# Nanobody mutations against ribosomal protein uL29

The target was the archaeal large ribosomal subunit protein uL29: MVLLRNSEIMEMSEKVMQEKLIEMRKELLTEYTKLSAGGVAENAGKLSEMKKTIARIKTIGGIKGYKING

The starting nanobody, numbered sequentially along its chain, was: QVQLQESGGGLVQPGGSLRLSCAASGLVDSILDVGWFRQAPGKEREFVAMISWKGGSTDYADSVKGRFTISRDNGKNTVYLQMDSLKPEDTAVYYCAANGDVLGSFRSASSYSSWGQGTQVTVSS

All structures and binding changes here were predicted by a computational model, not measured.

## S52D and R107L

Introducing S52D and R107L into the starting design, the first reference, brought a predicted decline in binding. In the reference, S52 in CDR2 hydrogen-bonded to target E19, and R107 in CDR3 formed a salt bridge with target E11. The variant had no reliable pose, but chemistry suggests two costs: aspartate could repel the first glutamate, and leucine could not pair with the second.

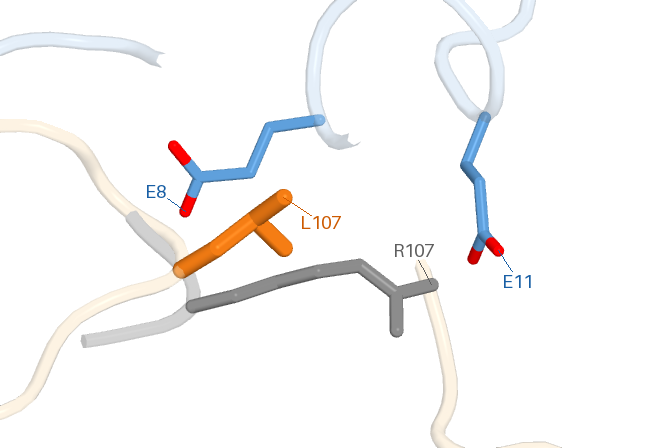
R107L is overlaid on the earlier pose near target E8 and E11, with the old side chain gray, the new one orange and target residues blue. Dashes in these pictures mark polar contacts in a single prediction; the text goes by what most predictions agree on, which may be fewer bonds.

## F106L

Relative to the reference, F106L seemed to leave predicted complex formation about the same. F106 in CDR3 had rested against target L4 and M12. Leucine may have kept enough hydrophobic bulk to stand in for the ring, although its placement was uncertain. The mutation was not kept.

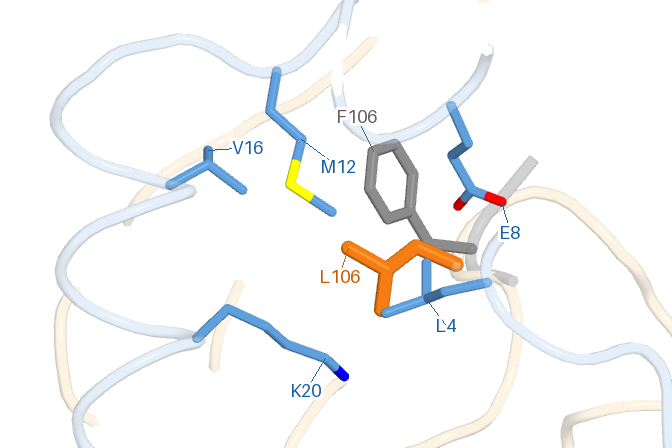
F106L is shown with target L4, E8, M12, V16 and K20.

## S105N and F106K

The predicted interface with S105N and F106K was likely worse than that of the reference. In CDR3, S105 had paired its backbone with target V2, packed against that residue and hydrogen-bonded to target E8. No dependable pose emerged. Asparagine may have crowded this site, or lysine may have brought an unwelcome charge to the greasy patch under binder F106.

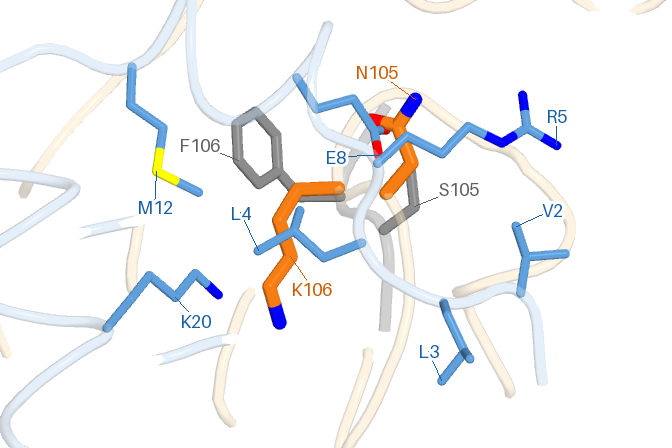
S105N and F106K are overlaid on the earlier pose with target V2, L3, L4, R5, E8, M12 and K20.

## N99L

Introducing N99L improved predicted binding, and this variant became the reference. Neither asparagine nor leucine at this CDR3 position touched the target consistently, so direct contacts did not explain the gain. An effect on the loop's own shape is one possibility.

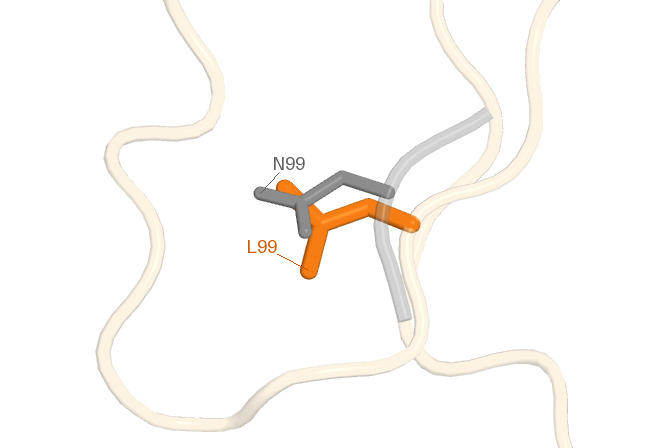
N99L is shown with no target residue close enough to draw.

## G56P and D59Y

G56P with D59Y appeared to leave modelled complex formation essentially unchanged. In CDR2, glycine and proline at 56 both only grazed the target, while Y59 packed against target E11, which the aspartate had merely brushed.

Elsewhere, binder V102 and R107 gained backbone hydrogen bonds to target K20 and E8, respectively, and F106 gained packing on target E8. However, binder D33 lost its salt bridge to target K20, along with its unfavorable closeness to target E23, and S52 lost its bond to target E19. Gains and losses may have cancelled, and the reference stayed.

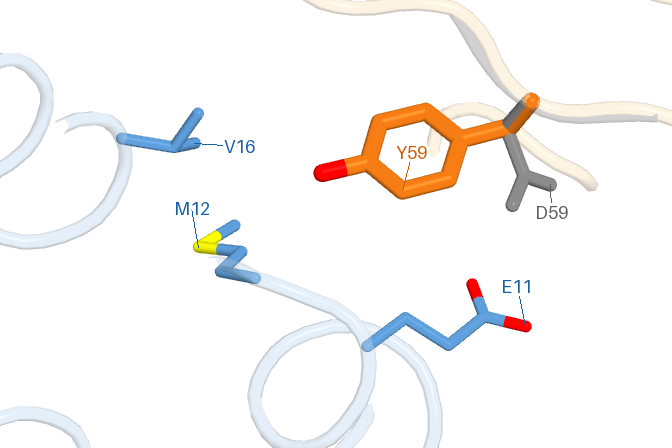
D59Y is shown with target E11, M12 and V16, with the old binder overlaid on the new pose.

## L103F and S111G

With L103F and S111G, both in CDR3, the predicted interface was likely poorer than the reference's. L103 had nestled against target L3, K46, E49 and M50. Phenylalanine kept the backbone pairing with target L4 but lay against target M24, E27, M50 and T53, suggesting that the ring did not fit the leucine's niche.

Glycine at 111 gave up the serine's hydrogen bond to the backbone of target V2. Binder V102 and S108 also lost packing, on target M50 and V2, respectively. Either mutation could have caused the decline.

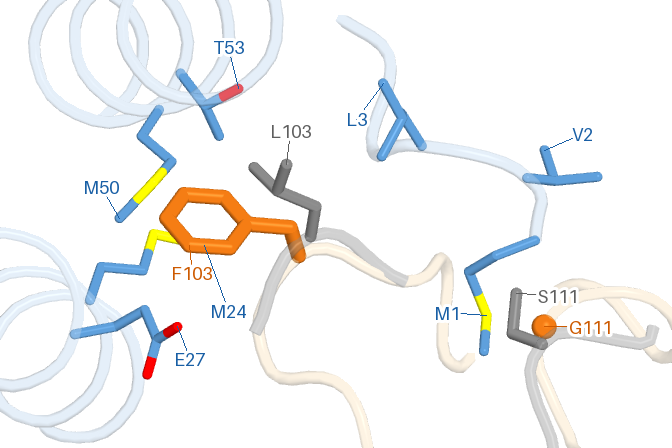
L103F and S111G are shown with target M1, V2, L3, M24, E27, M50 and T53.

## L103F and S105D

Combining L103F with S105D produced a large drop in predicted binding, with no trustworthy pose. Both original residues had paired their backbones with the target's N-terminal segment. Aspartate at 105 would put a negative charge where serine had bonded to target E8. That repulsion might explain why phenylalanine fared worse in this pairing than alongside S111G.

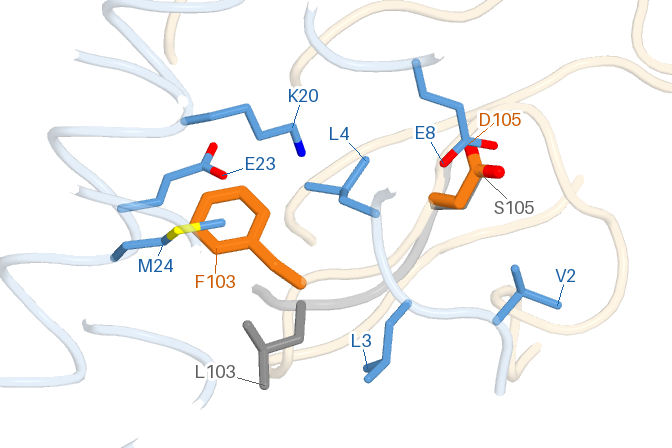
L103F and S105D are overlaid on the earlier pose with target V2, L3, L4, E8, K20, E23 and M24.

## M50V and S110V

Relative to the reference, M50V with S110V was predicted to strongly disfavor complex formation. The binder's M50, in CDR2, had packed against target V16, while S110 in CDR3 had only skimmed target M1 and V2. The variant could not be placed with confidence. A shorter, branched valine at 50 may have failed to reach the target helix, though neither mutation was tested alone.

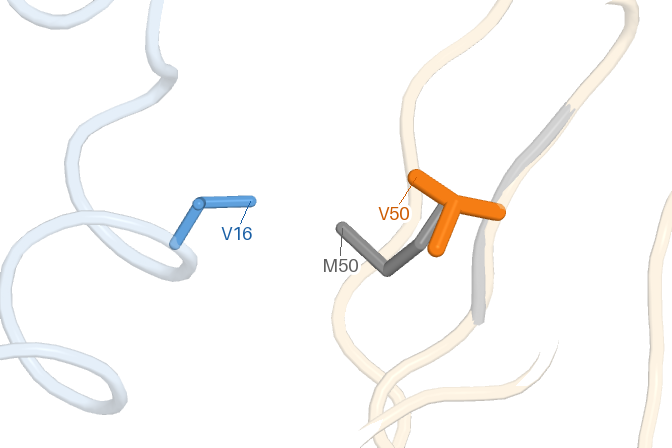
Binder mutation M50V is overlaid on the earlier pose beside target V16.

## L103N and G104I

The modelled interface for L103N with G104I was likely weaker than the reference's. N103 retained the backbone pairing with target L4, but exchanged the leucine's packing partners for target M24 and T53, hydrogen-bonding to the latter. I104 packed on target M1 and V2, which glycine had hardly touched.

Meanwhile, binder D101 lost its packing on target M1, and S111 lost its bond to target V2. The new contacts apparently did not repay the disturbance to the loop's fit.

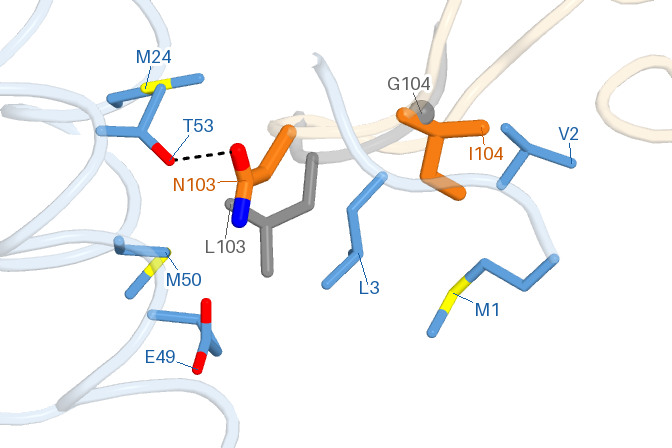
L103N and G104I are shown with target M1, V2, L3, M24, E49, M50 and T53.

## G55L and F106V

Introducing G55L and F106V lowered predicted binding. In CDR2, L55 packed on target E19, which glycine had only brushed. In the current reference, F106 spanned target M12, V16 and K20, but valine reached only target V16. Binder L103 also lost contact with target L3 and K46. Valine may have been too small where leucine had sufficed, although replacing the flexible G55 could also have mattered.

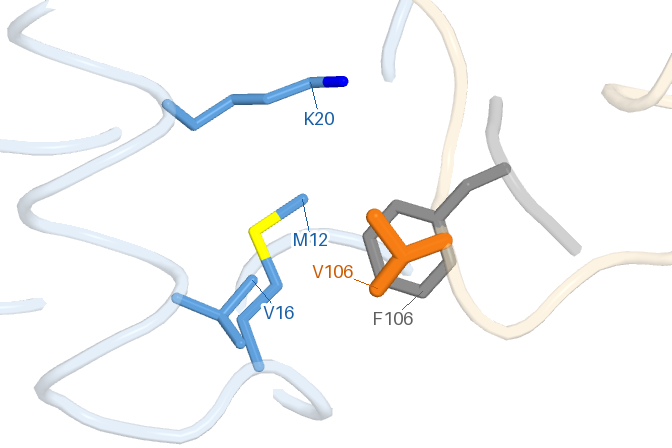
F106V is shown with target M12, V16 and K20.

## S57Y and S105F

S57Y with S105F appeared to disfavor modelled complex formation by a wide margin, and no reliable pose resulted. S57 in CDR2 had sat against target K15 and V16 and hydrogen-bonded to target E19, while S105 had lain against target V2 and L4. Aromatic rings may simply have been too large for these close approaches.

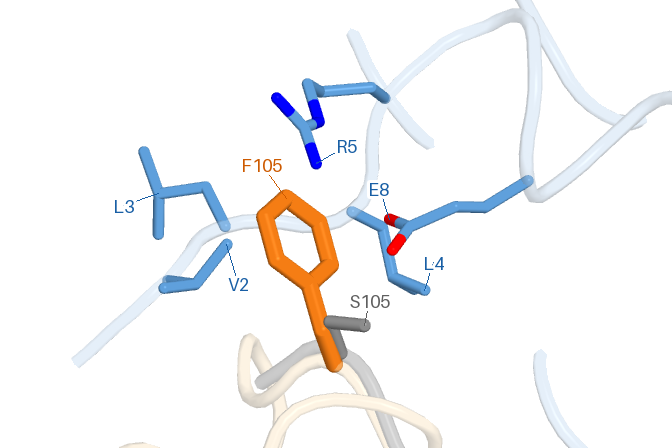
S105F is overlaid on the earlier pose with target V2, L3, L4, R5 and E8.

## S57M and T58D

The predicted interface with S57M and T58D was likely far worse than the reference's, and its geometry was unresolved. Methionine, though flexible, again added bulk where binder S57 had met the target helix. T58, next along CDR2, had made only glancing contact with target S13 and V16, so the effect of a charge there was unclear.

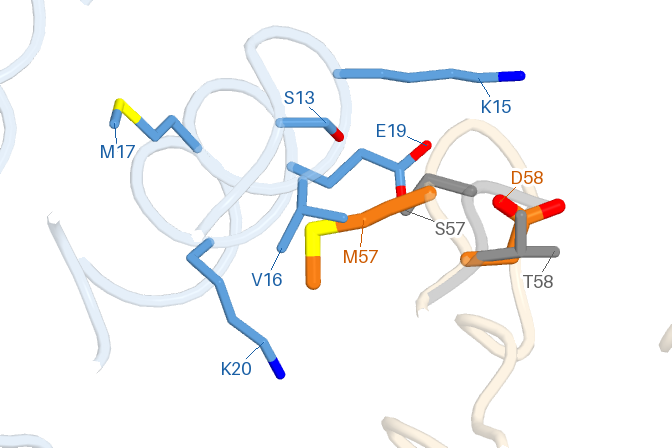
S57M and T58D are overlaid on the earlier pose with target S13, K15, V16, M17, E19 and K20.

## S57Y and S105K

Pairing S57Y with S105K sharply reduced predicted binding and left no credible pose. Lysine at 105 might in principle have paired with target E8, the serine's hydrogen-bond partner, but it did not rescue a design carrying Y57. The tyrosine, the lysine's length or both could have been responsible.

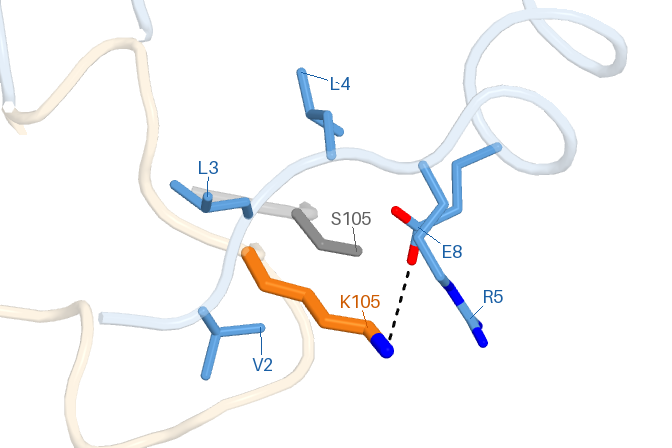
S105K is shown with target V2, L3, L4, R5 and E8.

## G55S and L103P

Relative to the reference, G55S with L103P was expected to greatly hinder complex formation. There was no dependable pose to inspect. Proline lacks a backbone amide hydrogen and restricts the chain, so it may have disrupted the pairing of binder 103 with target L4, as well as the leucine's packing. G55 had only grazed target K15 and E19, and the serine's contribution was unknown.

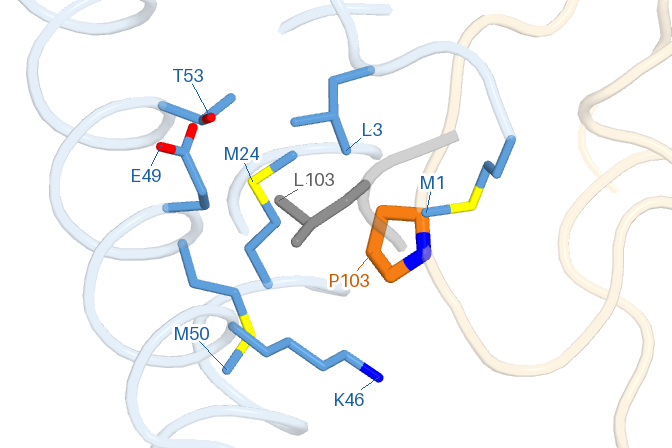
L103P is overlaid on the earlier pose with target M1, L3, M24, K46, E49, M50 and T53.

## S52K and S57A

With S52K and S57A, the predicted interface was likely better, and this variant became the reference. S52 had offered a hydrogen bond to target E19. K52 instead lay along target E19, K20 and E23, forming a salt bridge with E23 despite the nearby positive charge of K20. A57 kept the packing on target K15 and V16, added packing on target E19, and bonded to that glutamate through its backbone.

Binder G56 and V102 gained backbone hydrogen bonds to target E19 and K20, respectively, while D33 lost its salt bridge to target K20 and F106 its packing there. A positive charge at 52 and a small residue at 57 plausibly suited this acidic stretch of helix, though the credit could not be divided.

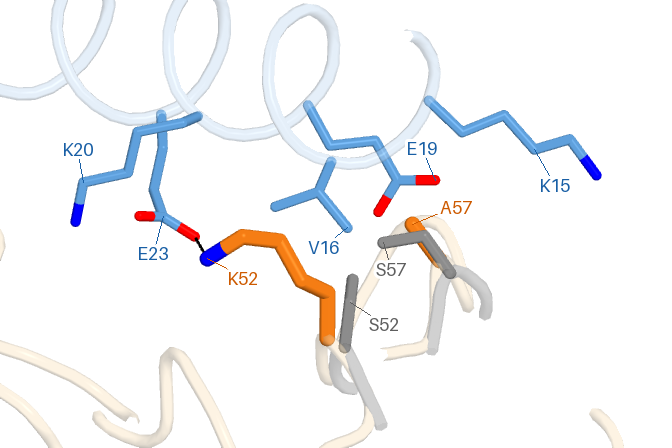
S52K and S57A are shown with target K15, V16, E19, K20 and E23.

## L32W and S110E

Adding L32W and S110E improved predicted binding, and both were carried into the new reference. In CDR1, leucine had packed on target E23 alone, whereas tryptophan covered target E23 and E27, a helical turn apart. Its broad ring could plausibly rest on the glutamates' nonpolar stems. E110, like the serine, scarcely touched target M1 and V2. The contacts therefore pointed to W32, but no variant isolated it.

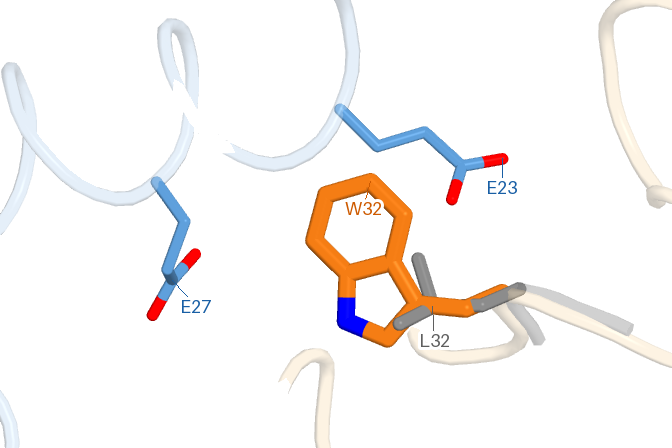
L32W is shown with target E23 and E27.

## S113A

S113A seemed to leave predicted complex formation unaffected. Neither side chain at this CDR3 position made lasting contact with the target, consistent with a hydroxyl that contributed little to the interface. The mutation was not kept.

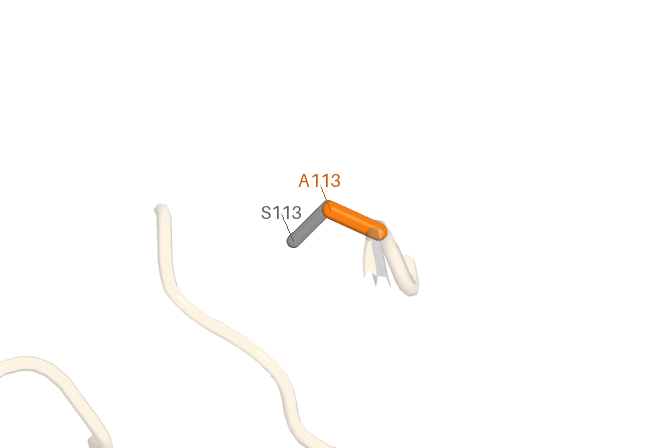
S113A is shown with no target residue near enough to draw.

## The final design and what uL29 asks of a binder

The best design carried L32W, S52K, S57A, N99L and S110E. Its predicted binding was far better than that of the starting nanobody, with moderate confidence in the modelled interface.

Its sequence was: QVQLQESGGGLVQPGGSLRLSCAASGLVDSIWDVGWFRQAPGKEREFVAMIKWKGGATDYADSVKGRFTISRDNGKNTVYLQMDSLKPEDTAVYYCAALGDVLGSFRSAESYSSWGQGTQVTVSS

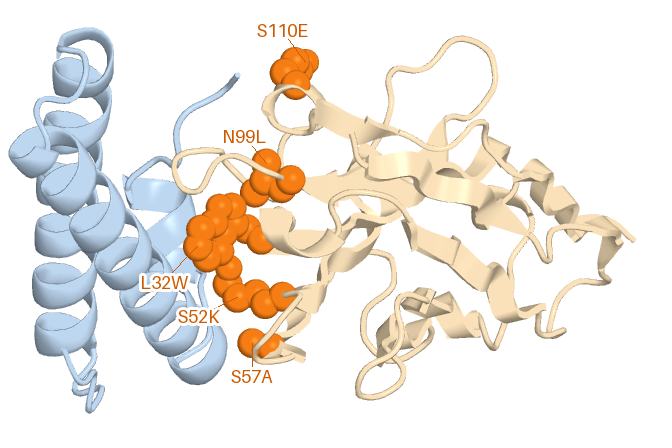
The final complex is shown with the target pale blue, the binder pale orange and side chains that differ from the start as orange spheres.

The predictions favored preserving CDR3's fit along the target's N-terminal segment. Binder L103 and S105 paired their backbones with target L4 and V2, and S111 bonded to the backbone of target V2. Leucine at 103, packed on target E49 and M50, and a small polar serine at 105, bonded to target E8, were preferred over every replacement tried, though always in double mutants. Binder V102 supplied compact hydrophobic packing on target E23, M24 and E27. Position 106, over target M12 and V16, appeared to need a sizeable hydrophobic side chain such as phenylalanine or leucine.

Along the target helix from K15 to E27, the predictions favored a small residue at binder 57, a long positive one at 52 and a broad aromatic at 32. Leucine at 99 was also favored, without steady target contact.

The predictions argued against acidic residues facing target E8 or E19, bulk at binder 57 or 105, proline at 103, and shortening binder M50 or removing the charge of R107. Since these changes came in pairs, each warning remains an inference. New contacts were not enough in themselves, as several variants gained some, lost others and were predicted to bind no better.